# Nanobody substitutions against a flavin reductase family protein

The target is a bacterial flavin reductase family protein: MKDKDMTGDHHFDQAQLREAFGLFPSGVAAIAAQHDHAPHVIVASSFSVGVSLQPPLAAFFVQKHSSTWRFLQHAERLGVSILSYEHAQICRQLAGQDKNQRFEGVDYHVTATGAIQLAKAPIWFECSIYDVHPAGDHLSVQLLIQKLNIQKDTTPLVYHQSRFFPLDATTTALSA

The starting nanobody, numbered sequentially: EVQLVESGGGLVQAGGSLRLSCVASGIYSGFHKLAWYRQPPGNERDWVATIKRHKTKYADSVKGRFTVSRDNAKNTLYLQMNSLEPEDTATYYCWDNLYEIWGQGTLVTVSS

Computed backbone of the complex, before any changes:
């Protein structure tokens, strides 16, 4: 029998842990596809680009018991829409508890493979699942990028402390 | 709640064959890393075979005699055991590495 981890030694107050995580600013992705003629979506602040260039991989983390992941894991292709500030209101709707209302009034396109693209997303990836690994109470999902689309001149959405911010366009960027 | 249920164990003569099944009450996909383990009487659980996507791996003691496979439409993992030896006597368990869950086990007894 393999030993499992020693869970008693790494317990934190969950509220404190969530507060600490919220101080890390992130982008926001909508990972979506059609299944049995219905759209499904996970809104993730855990989405990461640049996991690999060859093959071209991105990744995100989903709760093991996500009811939406139960449908999305079977999709031939998943659409990943990286959100702009203009998506902030629909972001909360897409993450809402009433799954039947998530896409109400949302402007989106379904590809021939069933992947979903939100209108005016600054970046969109059409992906297949590359691999899935355990990550505690989550799954680590690696996505193989099959196609991409870029729409320039948009203001990225930033998620920080449970609030949405535009990236400040008036600040001069420092050269690397 | 996801559960794994093994079946197909029993008494068999040396040289015989059995096919074990492990049915999940949840969702299988190719991305679940599924494995068979066995626990001989009075001993620790030993790894037998693993399957993830199209890749399979086997313990040296069972190579060429055992075949692991799965049917995702039926949420079922299989272990085909051929050329059984008395040393194969054990309780056989299935394991889902992705969700970190065990089945209850099914007993295989190989008589000489």
């Amino acid at each position: 029998m393999k030993d499992k981890d020693m869970t008693g030694d790494h317990h934190f107050d969950q509220a404190q842990l969530r507060e600490a995580f919220g101080l890390f600013p992130s982008g926001v992705a909508a990972i979506a596809a059609q299944h049995d003629h219905a759209p499904h979506v996970i809104v993730a602040s855990s989405f990461s680009v640049g996991v690999s260039l060859q093959p071209p991989l991105a990744a995100f983390f989903v709760q093991k018991h996500s009811s939406t992941w139960r449908f999305l894991q079977h999709a031939e292709r998943l659409g990943v829409s990286i959100l702009s500030y203009e998506h902030a209101q629909i972001c909360r709707q897409l993450a809402g508890q009433d799954k039947n209302q998530r896409f109400e009034g949302v402007d989106y396109h379904v590809t021939a493979t069933g992947a979903i693209q939100l209108a005016k997303a600054p970046i969109w990836f059409e992906c297949s699942i590359y691999d899935v690994h355990p990550a505690g109470d989550h799954l680590s999902v690696q996505l193989l990028i099959q196609k991409l689309n870029i729409q320039k001149d948009t203001t990225p959405l930033v998620y920080h402390q449970s609030r949405f911010f535009p990236l400040d366009a008036t600040t001069t960027a420092l050269s690397a | 709640e996801v559960q794994l249920v093994e079946s197909g164990g029993g008494l068999v003569q040396a040289g015989g064959s059995l096919r074990l099944s492990c049915v999940a009450s949840g969702i299988y996909s190719g991305f679940h890393k599924l494995a068979w383990y066995r626990q001989p009487p009075g001993n620790e659980r030993d790894w037998v075979a693993t399957i993830k996507r199209h890749k399979t791996k086997y313990a040296d003691s069972v190579k060429g005699r055992f075949t692991v496979s799965r049917d995702n439409a039926k949420n079922t993992l299989y272990l085909q055991m051929n050329s059984l030896e008395p040393e194969d006597t054990a309780t056989y368990y299935c394991w889902d590495n992705l969700y970190e869950i065990w089945g209850q086990g099914t007993l295989v007894t190989v008589s000489s």

All structures and outcomes here are computed predictions, untested by experiment.

## The CDR loops and the target's strands

Q: Would a nanobody with Tyr28→Arg, Lys52→Asn, Leu98→Phe and Glu100→Ser beat the starting design, our first parent?

A: Probably not; it is predicted to fall far short. In the parent, Lys52 in CDR2 forms a salt bridge with target Asp131, and Glu100 in CDR3 forms another with target Lys64. Neutral replacements can keep neither. The mutant has no reliable modelled placement, so its contacts are unknown.

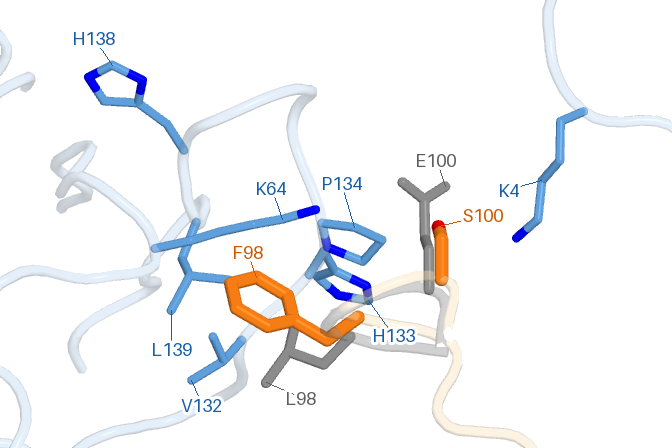
Leu98→Phe and Glu100→Ser overlaid on the parent's pose near target Lys64 and Pro134, with old side chains gray, new ones orange and target residues blue. The close-ups each come from a single predicted structure, whose polar contacts are dashed; the text goes by what most predictions agree on, which may be fewer bonds.

Q: Is the Lys52→Arg, Leu98→Phe mutant worse at binding than the parent?

A: Yes, it is predicted to be far worse. Binder Leu98 nestles against target Val132, His133, Pro134 and Leu139, where a rigid ring may not fit. Arginine keeps the charge at 52 but changes its geometry. With placement uncertain, either could be responsible.

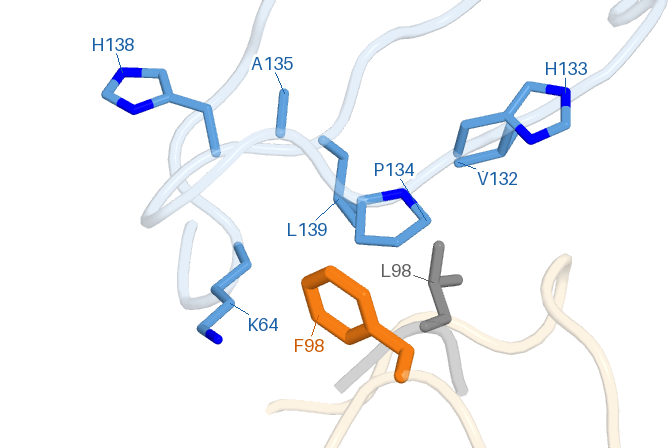
Leu98→Phe beside target Val132, His133, Pro134 and Leu139.

## CDR3 and CDR1 around Lys64 and the helix

Q: Are Tyr28→Trp, Ser29→Asn, Arg53→Lys and Tyr99→Arg together predicted to strengthen or weaken binding?

A: To weaken it. The parent's Tyr99 rests against target Lys64, and arginine would bring like charges together. That is only one possibility among four substitutions, since the mutant finds no dependable position.

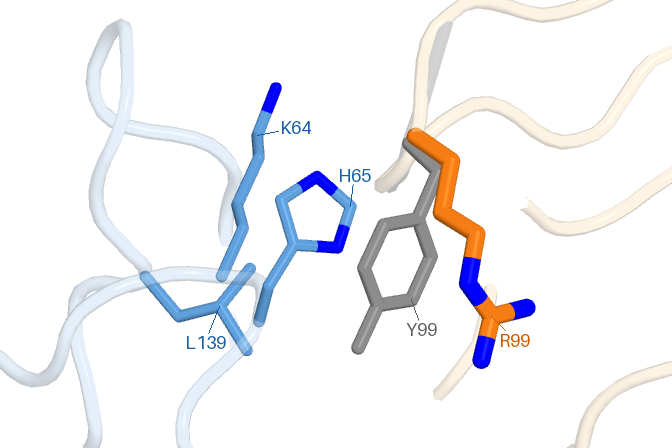
Tyr99→Arg overlaid on the parent's pose near target Lys64, His65 and Leu139.

Q: Does the Leu98→Gln, Tyr99→Leu mutant hold the target more tightly?

A: Seemingly not; its predicted grip loosens greatly. Glutamine brings a polar amide to a largely hydrophobic patch, while leucine removes the ring beside target Lys64. Both plausibly contribute, though the new arrangement is uncertain.

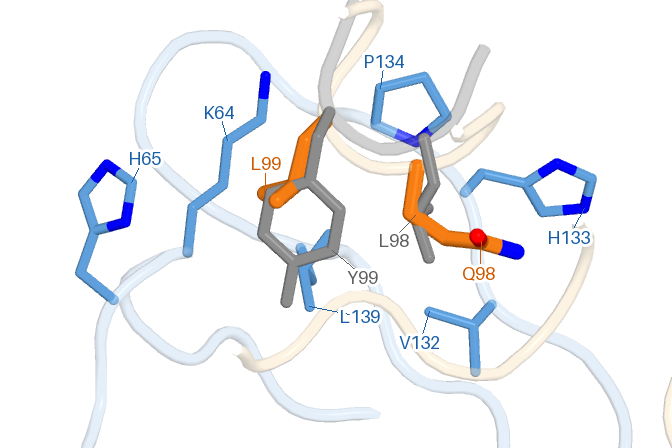
Leu98→Gln and Tyr99→Leu near target Lys64, Val132 and Leu139.

Q: If we introduce Leu98→Val and Tyr99→Phe, should the binder improve?

A: No, expect a decline. These look conservative, yet no clear binding arrangement emerges. Valine branches close to the backbone and phenylalanine lacks tyrosine's hydroxyl, so hydrophobic character alone appears insufficient in CDR3.

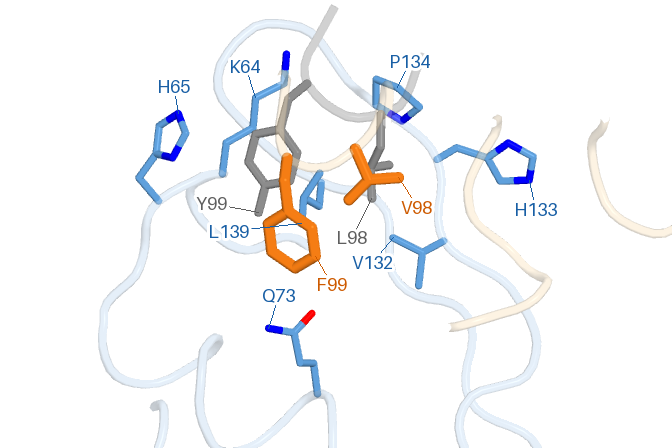
Leu98→Val and Tyr99→Phe near target Lys64, Val132 and Pro134.

Q: Would a mutant with Tyr28→Glu and Asn97→Gln outdo the parent?

A: Probably not; it is predicted to fall short. Binder Tyr28 only grazes target His74, and Asn97 only grazes target Pro134. Such light contacts do not explain the decline, and the mutant's placement is unresolved.

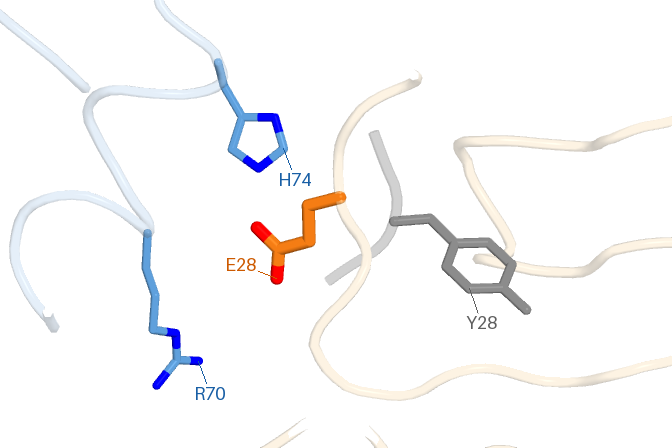
Tyr28→Glu overlaid on the parent's pose near target Arg70 and His74.

Q: Is the Ser29→His, Tyr99→Phe mutant a poorer binder than the parent?

A: Yes, much poorer in the prediction, and it cannot be placed reliably. Binder Ser29 merely brushes target Gln73. Phe99 has now appeared in two losing mutants, hinting that the hydroxyl matters, although the bulkier histidine could also be responsible.

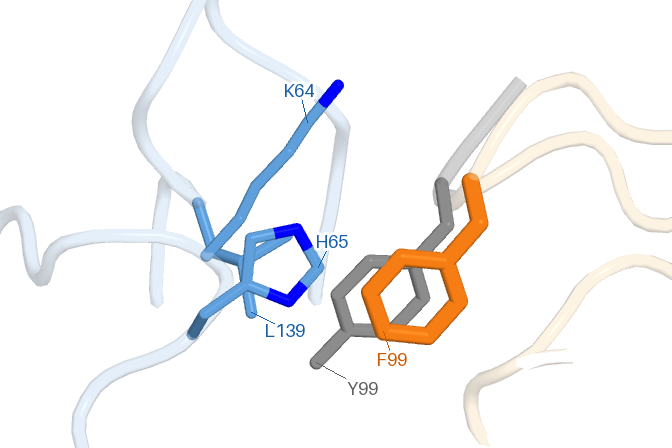
Tyr99→Phe beside target Lys64, His65 and Leu139.

Q: Are Leu98→Asp and Tyr99→Trp predicted to strengthen or weaken binding?

A: To weaken it greatly. Burying aspartate against target Val132 and Leu139 would be costly, because a charge must shed its water. Tryptophan also needs more room beside target Lys64. Both explanations are inferences, as the mutant's position is uncertain.

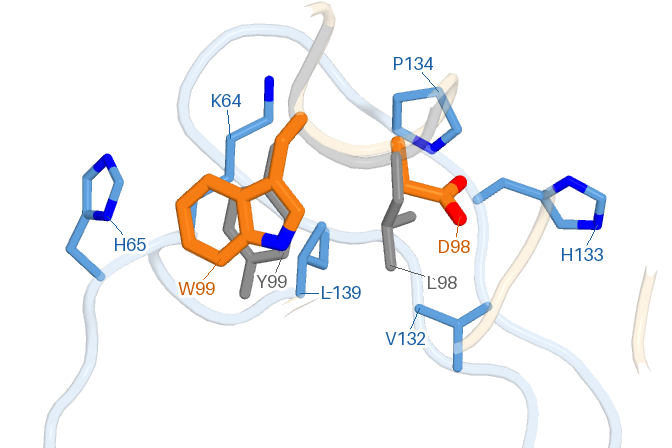
Leu98→Asp and Tyr99→Trp overlaid on the parent's pose near target Lys64, Val132 and Leu139.

Q: Does the Ser29→Arg, Tyr99→Asn mutant grip more tightly?

A: Seemingly not; the modelled grip loosens and the placement becomes unclear. Asparagine lacks the broad face that Tyr99 lays against target Lys64, while arginine adds bulk and charge near target Gln73.

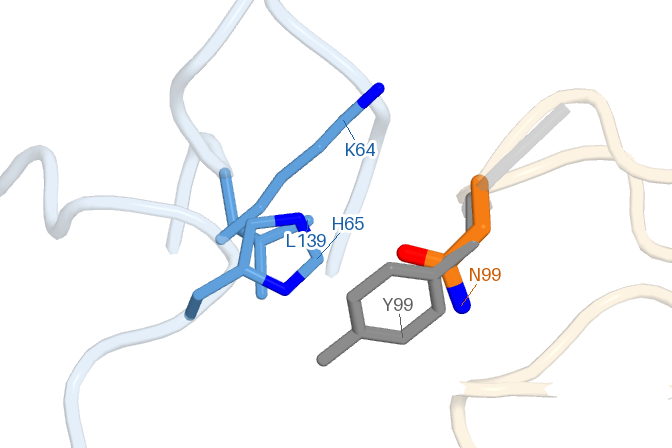
Ser29's companion substitution, Tyr99→Asn, overlaid on the parent's pose near target Lys64, His65 and Leu139.

## Positions 98, 31 and 52 along the strand

Q: If we introduce Tyr28→Leu and Leu98→Ala, should the binder improve?

A: Yes, improvement is expected, and this mutant becomes the parent. Leu28 makes no lasting contact, and Ala98 only skims the patch that leucine covered. The gains are elsewhere: binder His32 now meets target Val132, Tyr99 reaches Leu139, and Glu100 rests against Pro134. A smaller residue at 98 may let its neighbours settle closer, though neither substitution is tested alone.

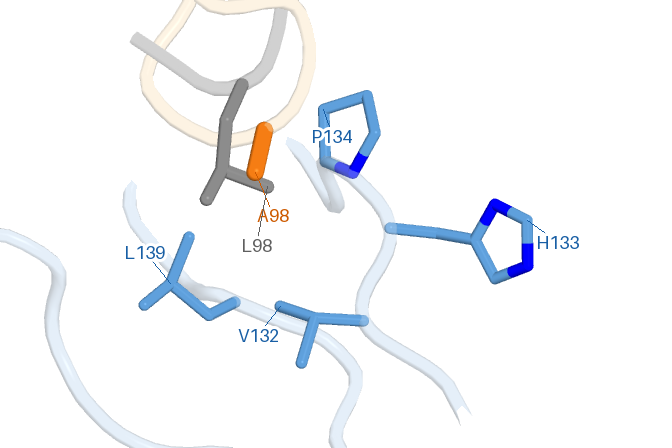
Leu98→Ala beside target Val132, His133, Pro134 and Leu139.

Q: Would a mutant with Gly26→Arg and Ala98→Val beat this parent?

A: Probably not; it is predicted to fall far short, with no trustworthy placement. Binder Gly26 lies at the edge of target Arg70, which another arginine could repel. Valine also restores some bulk at 98.

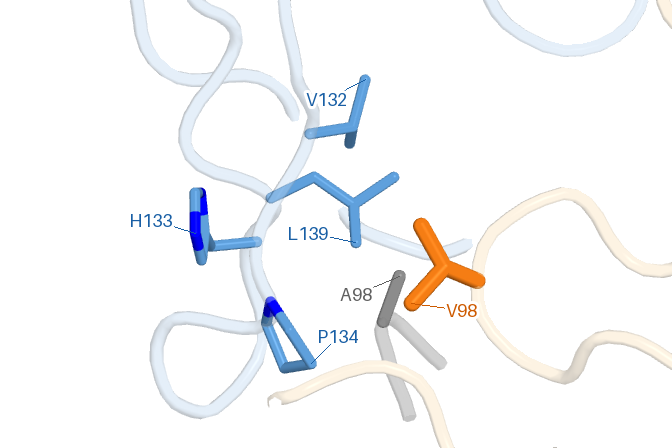
Ala98→Val beside target Val132, His133, Pro134 and Leu139.

Q: Is the Phe31→Leu, Lys52→His mutant worse at binding than the parent?

A: No, it is predicted to be better, and both substitutions carry forward. Phe31 in CDR1 spanned target Ile129 through Val132, whereas leucine keeps only Ile129 of these. His52 hydrogen-bonds to target Asp131 in place of the salt bridge. Meanwhile, binder Asn97 closes against target Pro134, and Ala98 against Val132. The shorter side chains may allow a closer overall fit.

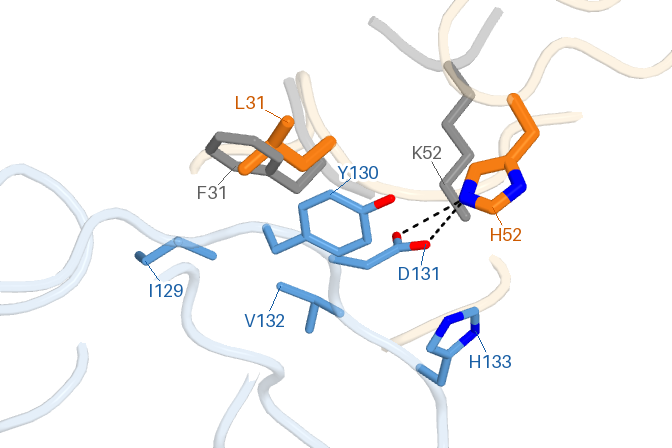
Phe31→Leu and Lys52→His along target Ile129 to His133.

Q: Are Arg53→Lys and Ala98→Val predicted to strengthen or weaken binding?

A: To weaken it. Lys53 keeps the hydrogen bond to the backbone of target Tyr130, though its side-chain contact shifts from Tyr130 to Asp131. Val98 touches target Val132 and His133, as alanine did. However, binder His32 loses Val132, and Tyr99 loses a backbone hydrogen bond to target Lys64. Valine may be nudging its neighbours away.

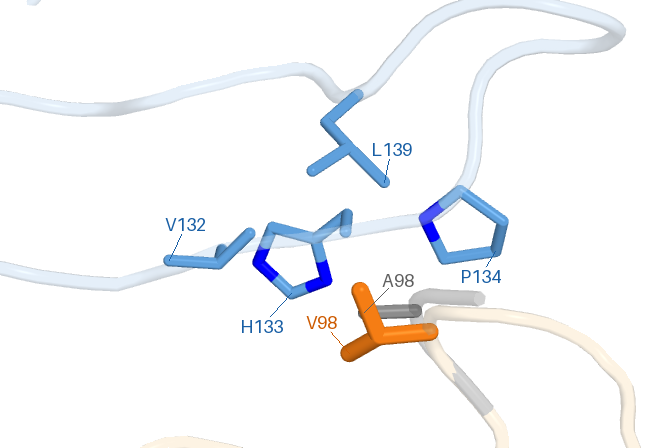
Ala98→Val next to target Val132, His133, Pro134 and Leu139.

## CDR1 at the helix and CDR3 at Pro134

Q: Does a mutant with Leu28→Ile, Ser29→Leu, His32→Tyr and Arg53→Lys hold on more tightly?

A: Seemingly yes; predicted binding improves, making it the parent. Tyr32 keeps target Val132 and adds hydrogen bonds to Trp69 and Gln73, linking strand and helix. Ile28 retains the contacts with target Gln73 and His74 that Leu28 has acquired by now. Leu29 makes no lasting contact, and Lys53 still bonds to the Tyr130 backbone.

Binder Gly26 and Leu31 also engage target Gln73, while Asn97 eases off Pro134. Tyrosine's longer reach is a plausible source of the gain, but it is not isolated. Lys53's presence here also makes Val98 the likelier problem in the previous mutant.

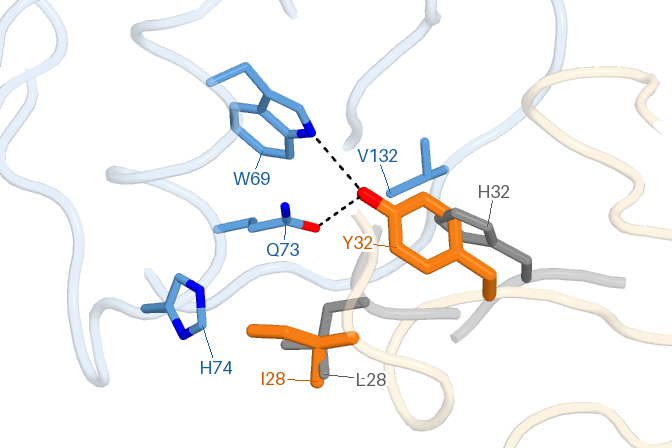
Leu28→Ile and His32→Tyr near target Trp69, Gln73, His74 and Val132.

Q: If we introduce Ile27→Thr, Ile28→Ser, Asn97→Trp and Tyr99→Asn, should the binder improve?

A: No, expect a steep decline. Serine and asparagine remove much of the surface that Ile28 offers target Gln73 and His74, and that Tyr99 offers Lys64 and Leu139. Tryptophan might also crowd target Pro134. Without a reliable placement, these effects cannot be separated.

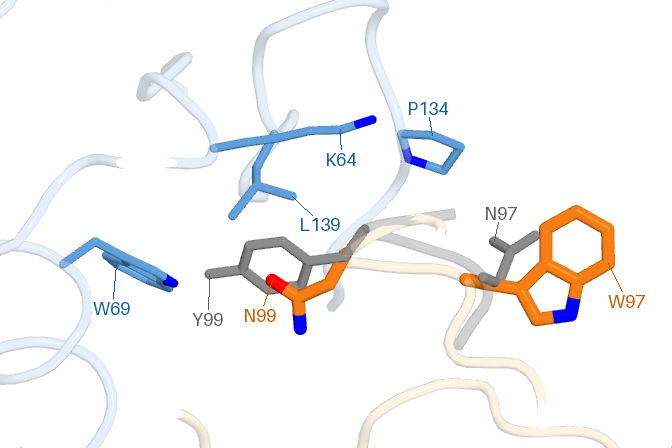
Tyr99→Asn and Asn97→Trp overlaid on the parent's pose near target Lys64, Trp69, Pro134 and Leu139.

Q: Would a mutant with Ala98→Tyr and Glu100→Val surpass the parent?

A: Probably not; it is predicted to fall far short, and its position is uncertain. Tyrosine puts a large ring where a methyl group already meets target Val132 and His133. Valine cannot make Glu100's salt bridge with target Lys64.

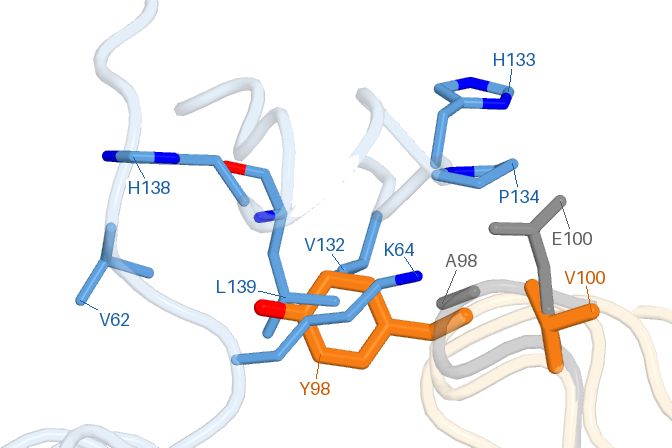
Ala98→Tyr and Glu100→Val overlaid on the parent's pose near target Lys64, Val132, His133 and Pro134.

## The whole interface

The best design carries Tyr28→Ile, Ser29→Leu, Phe31→Leu, His32→Tyr, Lys52→His, Arg53→Lys and Leu98→Ala. It is predicted to bind far better than the start, with a confidently modelled interface.

Its sequence: EVQLVESGGGLVQAGGSLRLSCVASGIILGLYKLAWYRQPPGNERDWVATIHKHKTKYADSVKGRFTVSRDNAKNTLYLQMNSLEPEDTATYYCWDNAYEIWGQGTLVTVSS

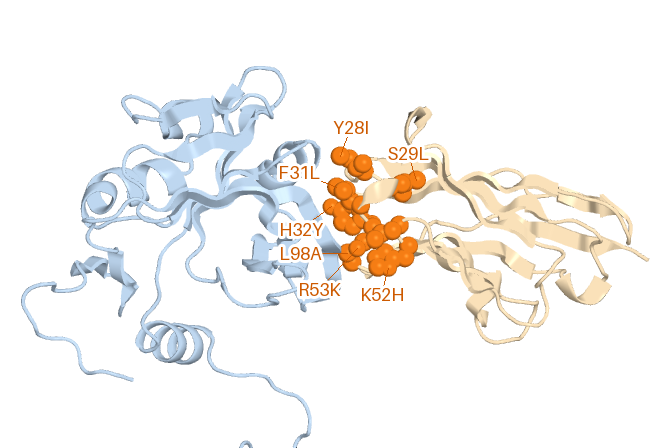
The final complex, with the target pale blue, the binder pale orange and side chains that differ from the start as orange spheres.

The predictions favor a CDR1 that connects the target's helix and strand. Binder Gly26 and Ile28 offer backbone hydrogen bonds to target Gln73, and Ile28 also covers His74. Aliphatic Leu31 meets Gln73 and Ile129, while Tyr32 supplies a ring for Val132 and hydrogen bonds to Trp69 and Gln73. In CDR2, they favor hydrogen-bonding side chains: His52 for target Asp131 and Lys53 for the Tyr130 backbone.

In CDR3, they favor a small residue at 98 against target Val132 and His133, tyrosine at 99 against Lys64 and Leu139, and an acid at 100 to pair with Lys64. Because substitutions always came in groups, these preferences are inferred. The predictions argue against bulky, branched or polar residues at 98, replacing Tyr99, and removing the charge at 100.